Side-chain changes in a minibinder for an SsgA family regulator

The target was a bacterial sporulation and cell division regulator of the SsgA family. Its site combined a leucine-rich helical stretch near the C-terminus with neighboring strands and loops.

Target sequence: MTEMSEGIKPLSLDLRAPCLSSPGHVLDVRMGYRATDPFAVALDFSSGAGSVVWMVARDVLWHGLTEPAGDGDVRVTPDTDADGLRVVHVELTSPDGSLEVSIDAVEVSTFLRRTFDLVPTGWESDHLALDELIDSLLA

Starting binder, 88 residues: SEEEREQLEKFIRIAEIIIELFEKGAIDEEKYDLVLKFMFAMGPYFHPPRYIPFDYDFFDEEDRERYLKFFKELREELIDLLEEVDNN

Computed backbone of the complex, before any changes:
Amino acid sequence: MTEMSEGIKPLSLDLRAPCLSSPGHVLDVRMGYRATDPFAVALDFSSGAGSVVWMVARDVLWHGLTEPAGDGDVRVTPDTDADGLRVVHVELTSPDGSLEVSIDAVEVSTFLRRTFDLVPTGWESDHLALDELIDSLLA
Amino acid sequence: SEEEREQLEKFIRIAEIIIELFEKGAIDEEKYDLVLKFMFAMGPYFHPPRYIPFDYDFFDEEDRERYLKFFKELREELIDLLEEVDNN
């Protein structure tokens, strides 16, 4: 019952990002955001044969633009690539392995600003339907 | 504020329901999706577990114990925050 919000359009950004854990490879990445899940950004990593989706806290991505953020399973670290462009390194770790990608910092910051225009910091809770969540958990 | 207090009370209630569901083994795929949604919403109050299985099919007993620990600790943090609101 957590889907089908027909009146709310999700934000998305498609980009390609170098895979640092497999040098020479570039991944298709879709960043997604929905007002009905206001604290999280979906990172969809696809290779054409399938996809892996990670849910990352919006605040971790935002803070990671300027200083290392997150812990163990998700780390976002600002850096500069070999061409001198600002990037963020996103490191995702699971029992099955790890994935590290380098994403253009301007693309990430621009996407996050769109999410803040949709649901400003501090207003995320207004987009939660808490009574409906309670009812669904008890059903 | 009054609105802030009421919201914290609902957060605590949801955490209590989730704890009970995990303890009773009553989490199915649909409820698991709701648990993840709530867990990410609580990020401003308490950071999530180090590993979060995205797919219910990968959810196991070790994950269940990790979630129980997380939601019990979250509940305590929310109660502390509610007391701070009540004292202001």
């Amino acid at each position: 019952m957590t889907e089908m919000s027909e009146g709310i359009k999700p934000l998305s950004l498609d980009l390609r990002a170098p895979c640092l854990s497999s040098p020479g490879h570039v991944l298709d990445v879709r960043m997604g955001y929905r007002a009905t899940d206001p604290f999280a950004v979906a990172l969809d990593f696809s290779s054409g044969a399938g996809s892996v989706v990670w849910m990352v806290a919006r605040d971790v991505l935002w803070h990671g633009l300027t200083e290392p953020a997150g812990d163990g399973d998700v780390r976002v670290t600002p850096d500069t690539d070999a061409d001198g462009l600002r990037v963020v390194h996103v490191e995702l770790t699971s029992p099955d392995g790890s994935l590290e990608v380098s994403i253009d910092a301007v693309e990430v910051s621009t996407f996050l600003r769109r999410t803040f225009d949709l649901v400003p910091t501090g207003w995320e809770s207004d987009h939660l339907a808490l009574d409906e969540l309670i009812d669904s958990l008890l059903a | 504020s009054e609105e802030e207090r009421e919201q914290l009370e609902k957060f605590i209630r949801i955490a209590e329901i989730i704890i009970e569901l995990f303890e009773k083994g009553a989490i199915d795929e649909e409820k698991y999706d709701l648990v993840l949604k709530f867990m990410f919403a609580m990020g401003p109050y308490f950071h999530p577990p180090r590993y979060i299985p995205f797919d219910y099919d990968f959810f196991d007993e070790e994950d269940r114990e990790r979630y129980l620990k997380f939601f019990k600790e979250l509940r305590e943090e929310l109660i502390d925050l509610l007391e701070e609101v009540d004292n202001n």

All structures and binding effects were model predictions, and experiments might show otherwise. Each mutant was built on and compared with the baseline, the best design up to that point.

Compared with the baseline, the binder carrying A41Y showed essentially no change in predicted affinity. Ala41, in binder helix 2, had packed against target Phe39 and Leu128. Tyrosine found no lasting contact and the binder shifted, suggesting that the ring did not suit the original arrangement.

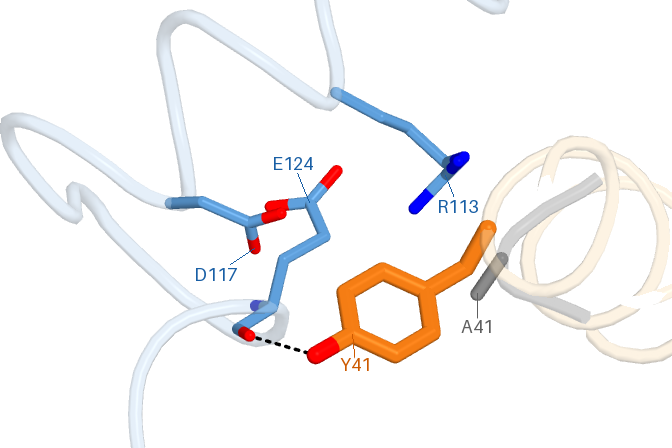
A41Y near target Arg113, Asp117 and Glu124 (blue), with the old side chain gray, the new one orange and the old binder overlaid on the new pose. The close-ups each come from a single predicted structure, whose polar contacts are dashed; some don't hold up in repeat predictions, and the text doesn't count them.

Engineered into the baseline, D33H, F40W and P49K were predicted to preserve binding. In helix 2, tryptophan kept the contacts with target Ala40 and Met55 and also reached Val56 and Ala57. Binder position 33 still had no steady partner, and loop position 49 only grazed the target.

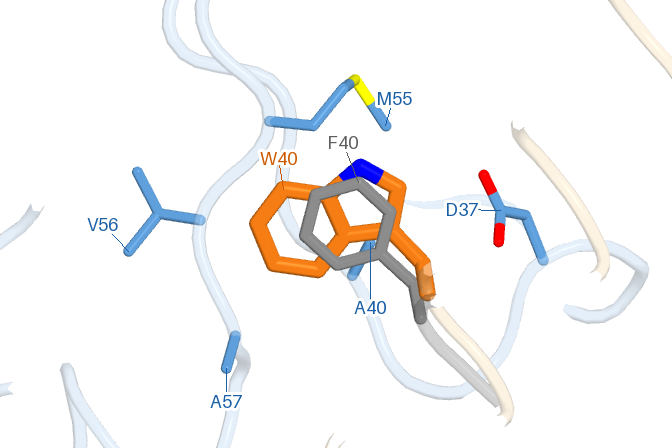
F40W beside target Ala40, Met55, Val56 and Ala57.

Given F38M and Y51F, the mutant was expected to roughly equal the baseline. The flexible methionine in helix 2 touched target Leu130 as well as Leu133. In the binder's loop, Phe51 still lay against target Ser94 and Pro95, although a backbone hydrogen bond to target Asp73 disappeared.

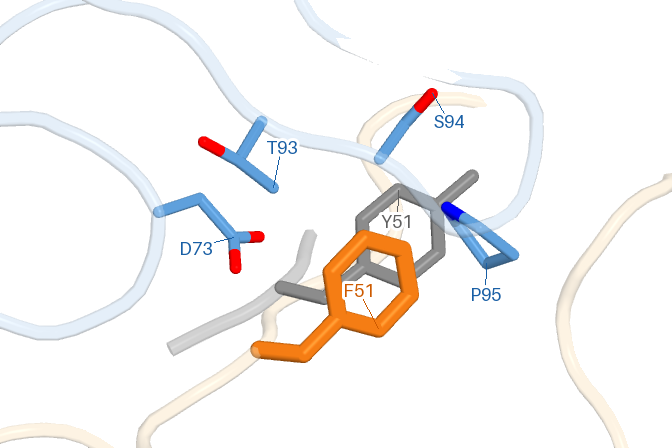
Y51F beside target Asp73, Ser94 and Pro95.

For F38I, the prediction was largely unaffected binding. Isoleucine touched target Leu137 instead of Leu133, which also lost binder Ile14 and Leu34 but gained binder Lys37. Position 38 thus seemed to accept several hydrophobic shapes.

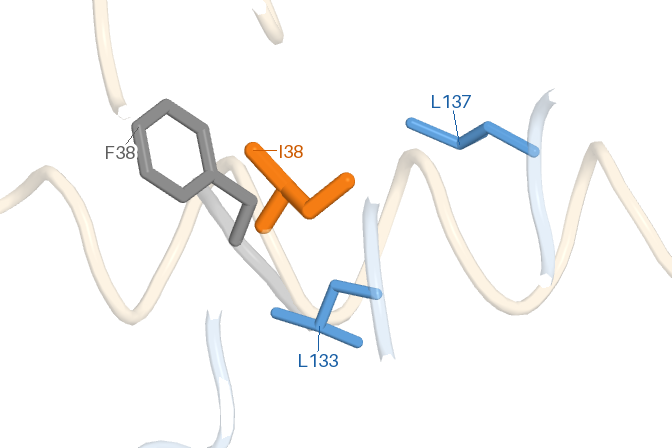
F38I beside target Leu133 and Leu137.

Relative to the baseline, the K10E mutant showed about the same computed affinity. In helix 1, a salt bridge to target Asp131 gave way to adjacent negative charges, and binder Leu34 and Phe38 lost target Leu133. Glutamate kept target Leu130 and added Ile134, which may have compensated.

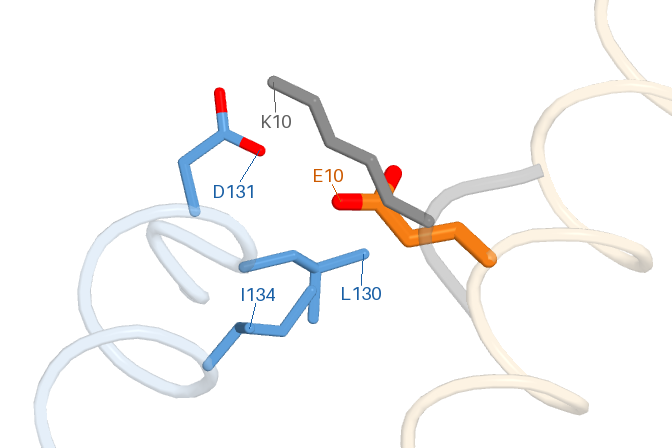
K10E beside target Leu130, Asp131 and Ile134.

Introduced together, F11G, K31Q and Y51S loosened predicted binding. Binder Phe11 had covered target Leu130, binder Lys31 had engaged target Leu137 and the Ala139 backbone, and binder Tyr51 had met target Ser94 and Pro95. Smaller side chains plausibly sacrificed packing, but the mutant could not be placed reliably.

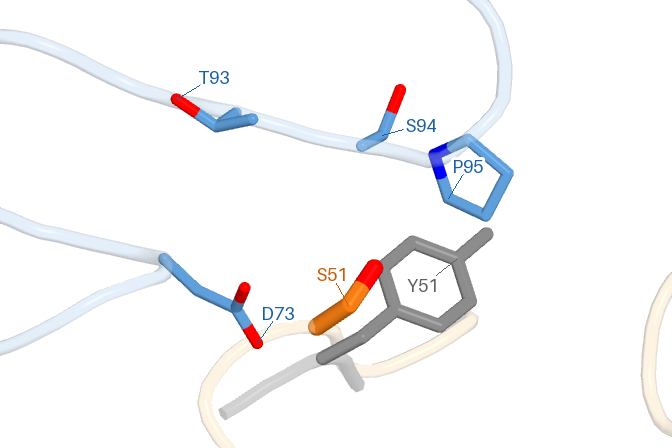
Y51S overlaid on the earlier pose, near target Asp73, Ser94 and Pro95.

With I14E and K37Q, the mutant was expected to fall short of the baseline. Binder Ile14 had nestled among target Leu130, Leu133 and Ile134, while binder Lys37 hydrogen-bonded to the backbone of target Thr36. Burying a charge among hydrophobic residues was a likely cost, although the new pose was uncertain.

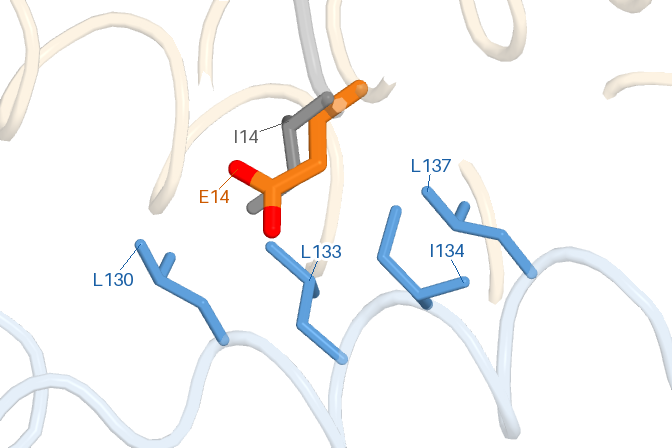
I14E beside target Leu130, Leu133 and Ile134.

For R50P with I52S, the prediction was improved binding, and this mutant replaced the starting design as baseline. Both loop positions drew back from target Asp73, while binder Pro48 gained contact with target Asp71. Proline may have stiffened the loop favorably, but neither mutation was tested alone.

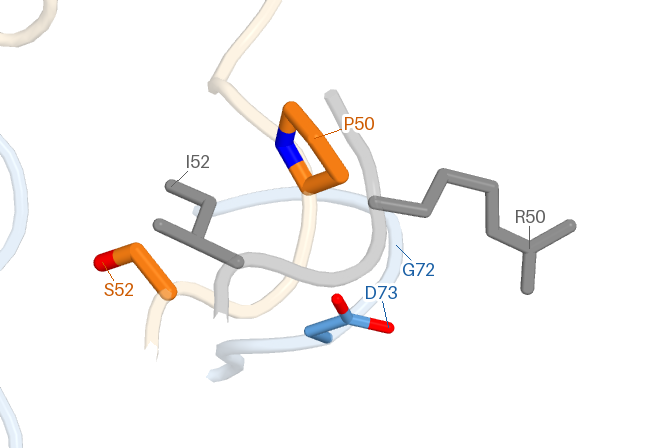
R50P and I52S near target Gly72 and Asp73.

Against this baseline, the binder carrying Q7S and A41Y showed a loss of predicted affinity. Gln7 in binder helix 1 had only brushed target Ser125 and Leu130, whereas binder Ala41 sat against target Phe39 and Leu128. No reliable pose emerged. Crowding was possible, though A41Y alone had been tolerated in the starting design.

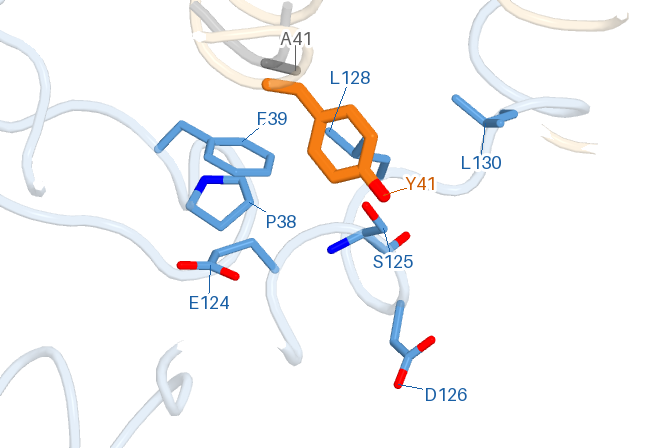
A41Y overlaid on the earlier pose, near target Phe39, Ser125 and Leu128.

Engineered into the baseline alone, F40W loosened modelled binding. Binder Phe40 by then contacted target Ala40, Met55, Val56 and Ala57, but tryptophan held no steady contact and the binder adopted a different pose. Its earlier tolerance apparently depended on the surrounding sequence.

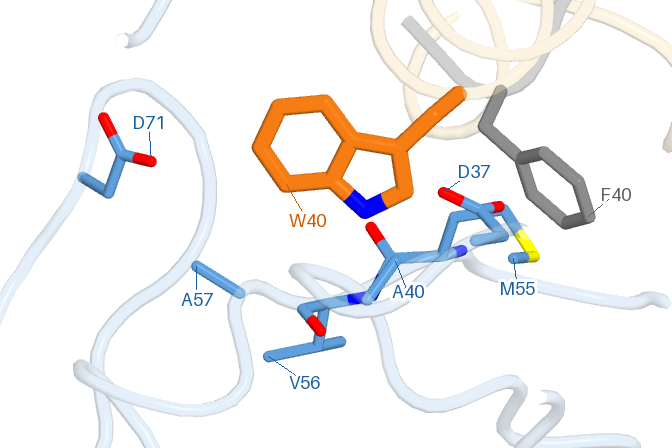
F40W near target Ala40, Met55 and Ala57, with the old binder overlaid on the new pose.

Given D55P, the mutant was expected to surpass the baseline, and it was carried forward. The loop aspartate had lacked a steady partner, whereas proline laid its nonpolar ring against target Val52 and Trp54. The pose shifted, bringing binder Phe54 onto target Trp54 and Pro95, and binder Phe58 onto target Ser94. These gains seemingly outweighed the contacts lost by binder Pro48 and Tyr51.

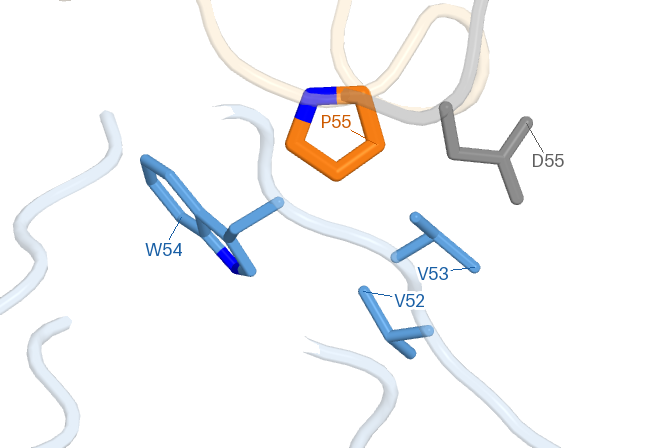
D55P beside target Val52, Val53 and Trp54, with the old binder overlaid on the new pose.

For A41F with S52R, the prediction was far poorer binding, with no dependable pose. Binder Ala41 had fitted against target Phe39 and Leu128, and binder Ser52 had settled against target Asp73 and Val74. Either bulky replacement could have obstructed a close approach.

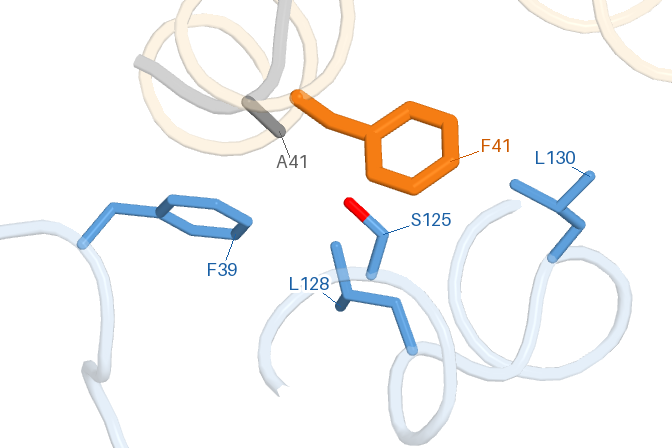
A41F beside target Phe39, Leu128 and Leu130.

Compared with the baseline, the binder carrying F40Q and F58L showed a large loss of predicted affinity. Glutamine put a polar amide where phenylalanine had covered the hydrophobic patch around target Ala40 and Met55, and leucine replaced the ring on target Ser94. Lost packing was a reasonable inference, but the mutant's placement was uncertain.

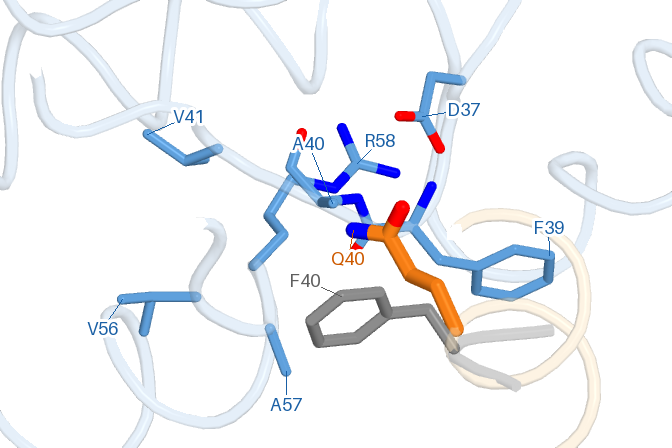
F40Q overlaid on the earlier pose, near target Phe39, Ala40 and Ala57.

Built into the baseline, L36A and F40I tightened predicted binding, and both were retained. Binder Ile40 kept target Ala40, Met55 and Ala57 and exchanged Val56 for Phe39, while binder position 36 gave up a marginal contact with target Met55. Binder Lys31 gained a hydrogen bond to the backbone of target Leu137, and binder Arg66 a salt bridge with target Asp73. Together, the smaller side chains may have seated helix 2 better.

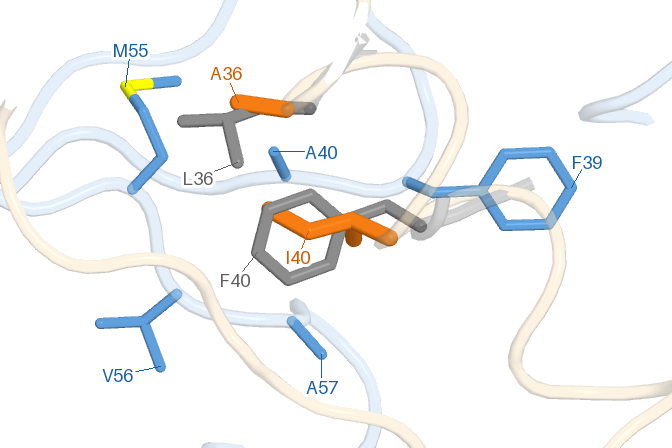
F40I and L36A near target Phe39, Ala40, Met55 and Ala57.

With D63I, the mutant was expected to fall far short of the baseline. Either side chain at this helix 3 position only grazed target Pro95. Binder Ser52 lost target Val74, binder Phe54 lost target Trp54, and binder Lys31 traded its hydrogen bond with target Leu137 for packing. These indirect changes did not clearly explain so large an effect.

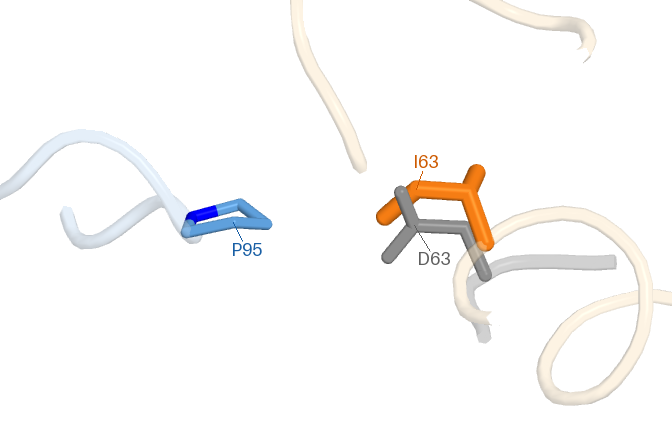
D63I near target Pro95.

For E3K, F11Y and D57E together, the prediction was improved binding, and the mutant became the baseline. Binder Tyr11 kept an aromatic ring on target Leu130, binder Glu57 brushed target Val52, and binder position 3 remained without a steady partner. The contacts offered no clear reason for the gain.

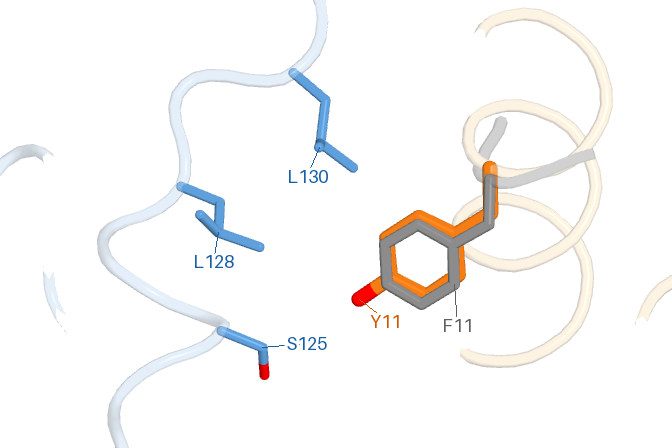
F11Y beside target Ser125, Leu128 and Leu130.

Relative to that baseline, the binder carrying L34V and V35I showed little change in computed affinity and was not adopted. In binder helix 2, the shorter Val34 lost target Ser136 but kept Leu133 and Leu137, perhaps the more useful partners. Binder position 35 still only skimmed target Leu137.

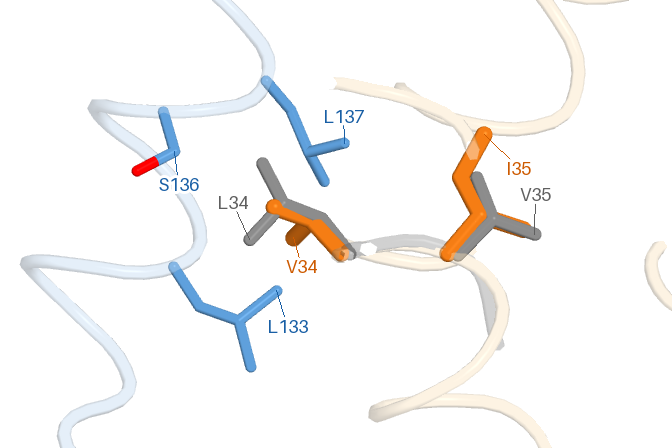
L34V and V35I beside target Leu133, Ser136 and Leu137.

Engineered into the baseline, I17E, A41D and F54Y greatly loosened predicted binding, leaving no trustworthy pose. Binder Ile17 had touched target Leu137 and Leu138, and binder Ala41 target Phe39 and Leu128, so both new carboxylates probably faced nonpolar surfaces. The effect of adding a hydroxyl to binder Phe54, beside target Trp54 and Pro95, could not be separated.

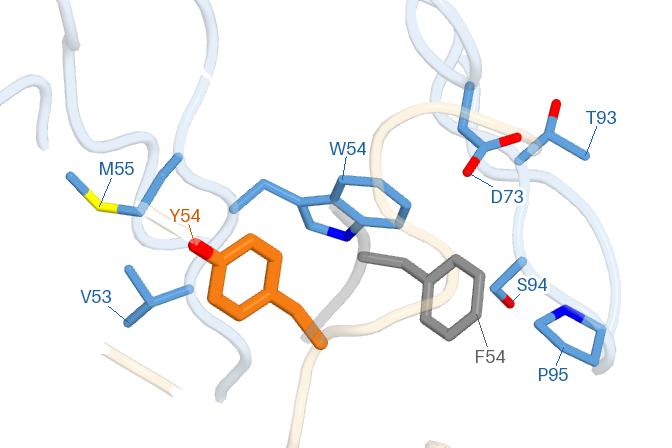
F54Y overlaid on the earlier pose, near target Trp54, Asp73 and Pro95.

The best design therefore carried E3K, F11Y, L36A, F40I, R50P, I52S, D55P and D57E. It was predicted to bind far better than the starting binder, through a confidently modelled interface.

Final sequence: SEKEREQLEKYIRIAEIIIELFEKGAIDEEKYDLVAKFMIAMGPYFHPPPYSPFPYEFFDEEDRERYLKFFKELREELIDLLEEVDNN

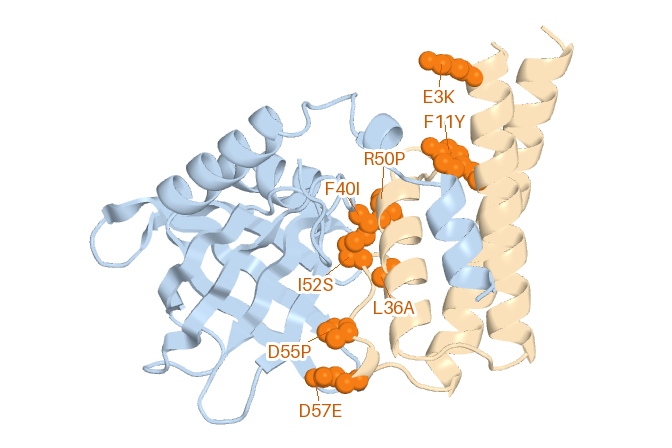
The final complex, with the target pale blue, the binder pale orange and side chains differing from the start as orange spheres.

Overall, the predictions favored hydrophobic cover for target Leu130, Leu133, Ile134, Leu137 and Leu138, supplied by binder Tyr11, Ile14, Ile17, Ile18, Leu21, Leu34 and Phe38, with some freedom of shape at 34 and 38. Around target Phe39 and Met55, they favored a moderately sized hydrophobic residue at binder position 40 beside a small alanine at 41. The preferred binder loop held prolines at 50 and 55, serine at 52 and rings at 54 and 58, spanning the surface around target Trp54, Gly72 and Pro95. Binder Lys31 and Lys37 bonded to the target backbone, while binder Arg66 and the replaceable Lys10 formed salt bridges. The changes to avoid, inferred mostly from combined mutations, were acidic residues at binder positions 14, 17 and 41, added bulk at 41, glutamine or tryptophan at 40, loss of the ring at 11, and isoleucine in place of Asp63.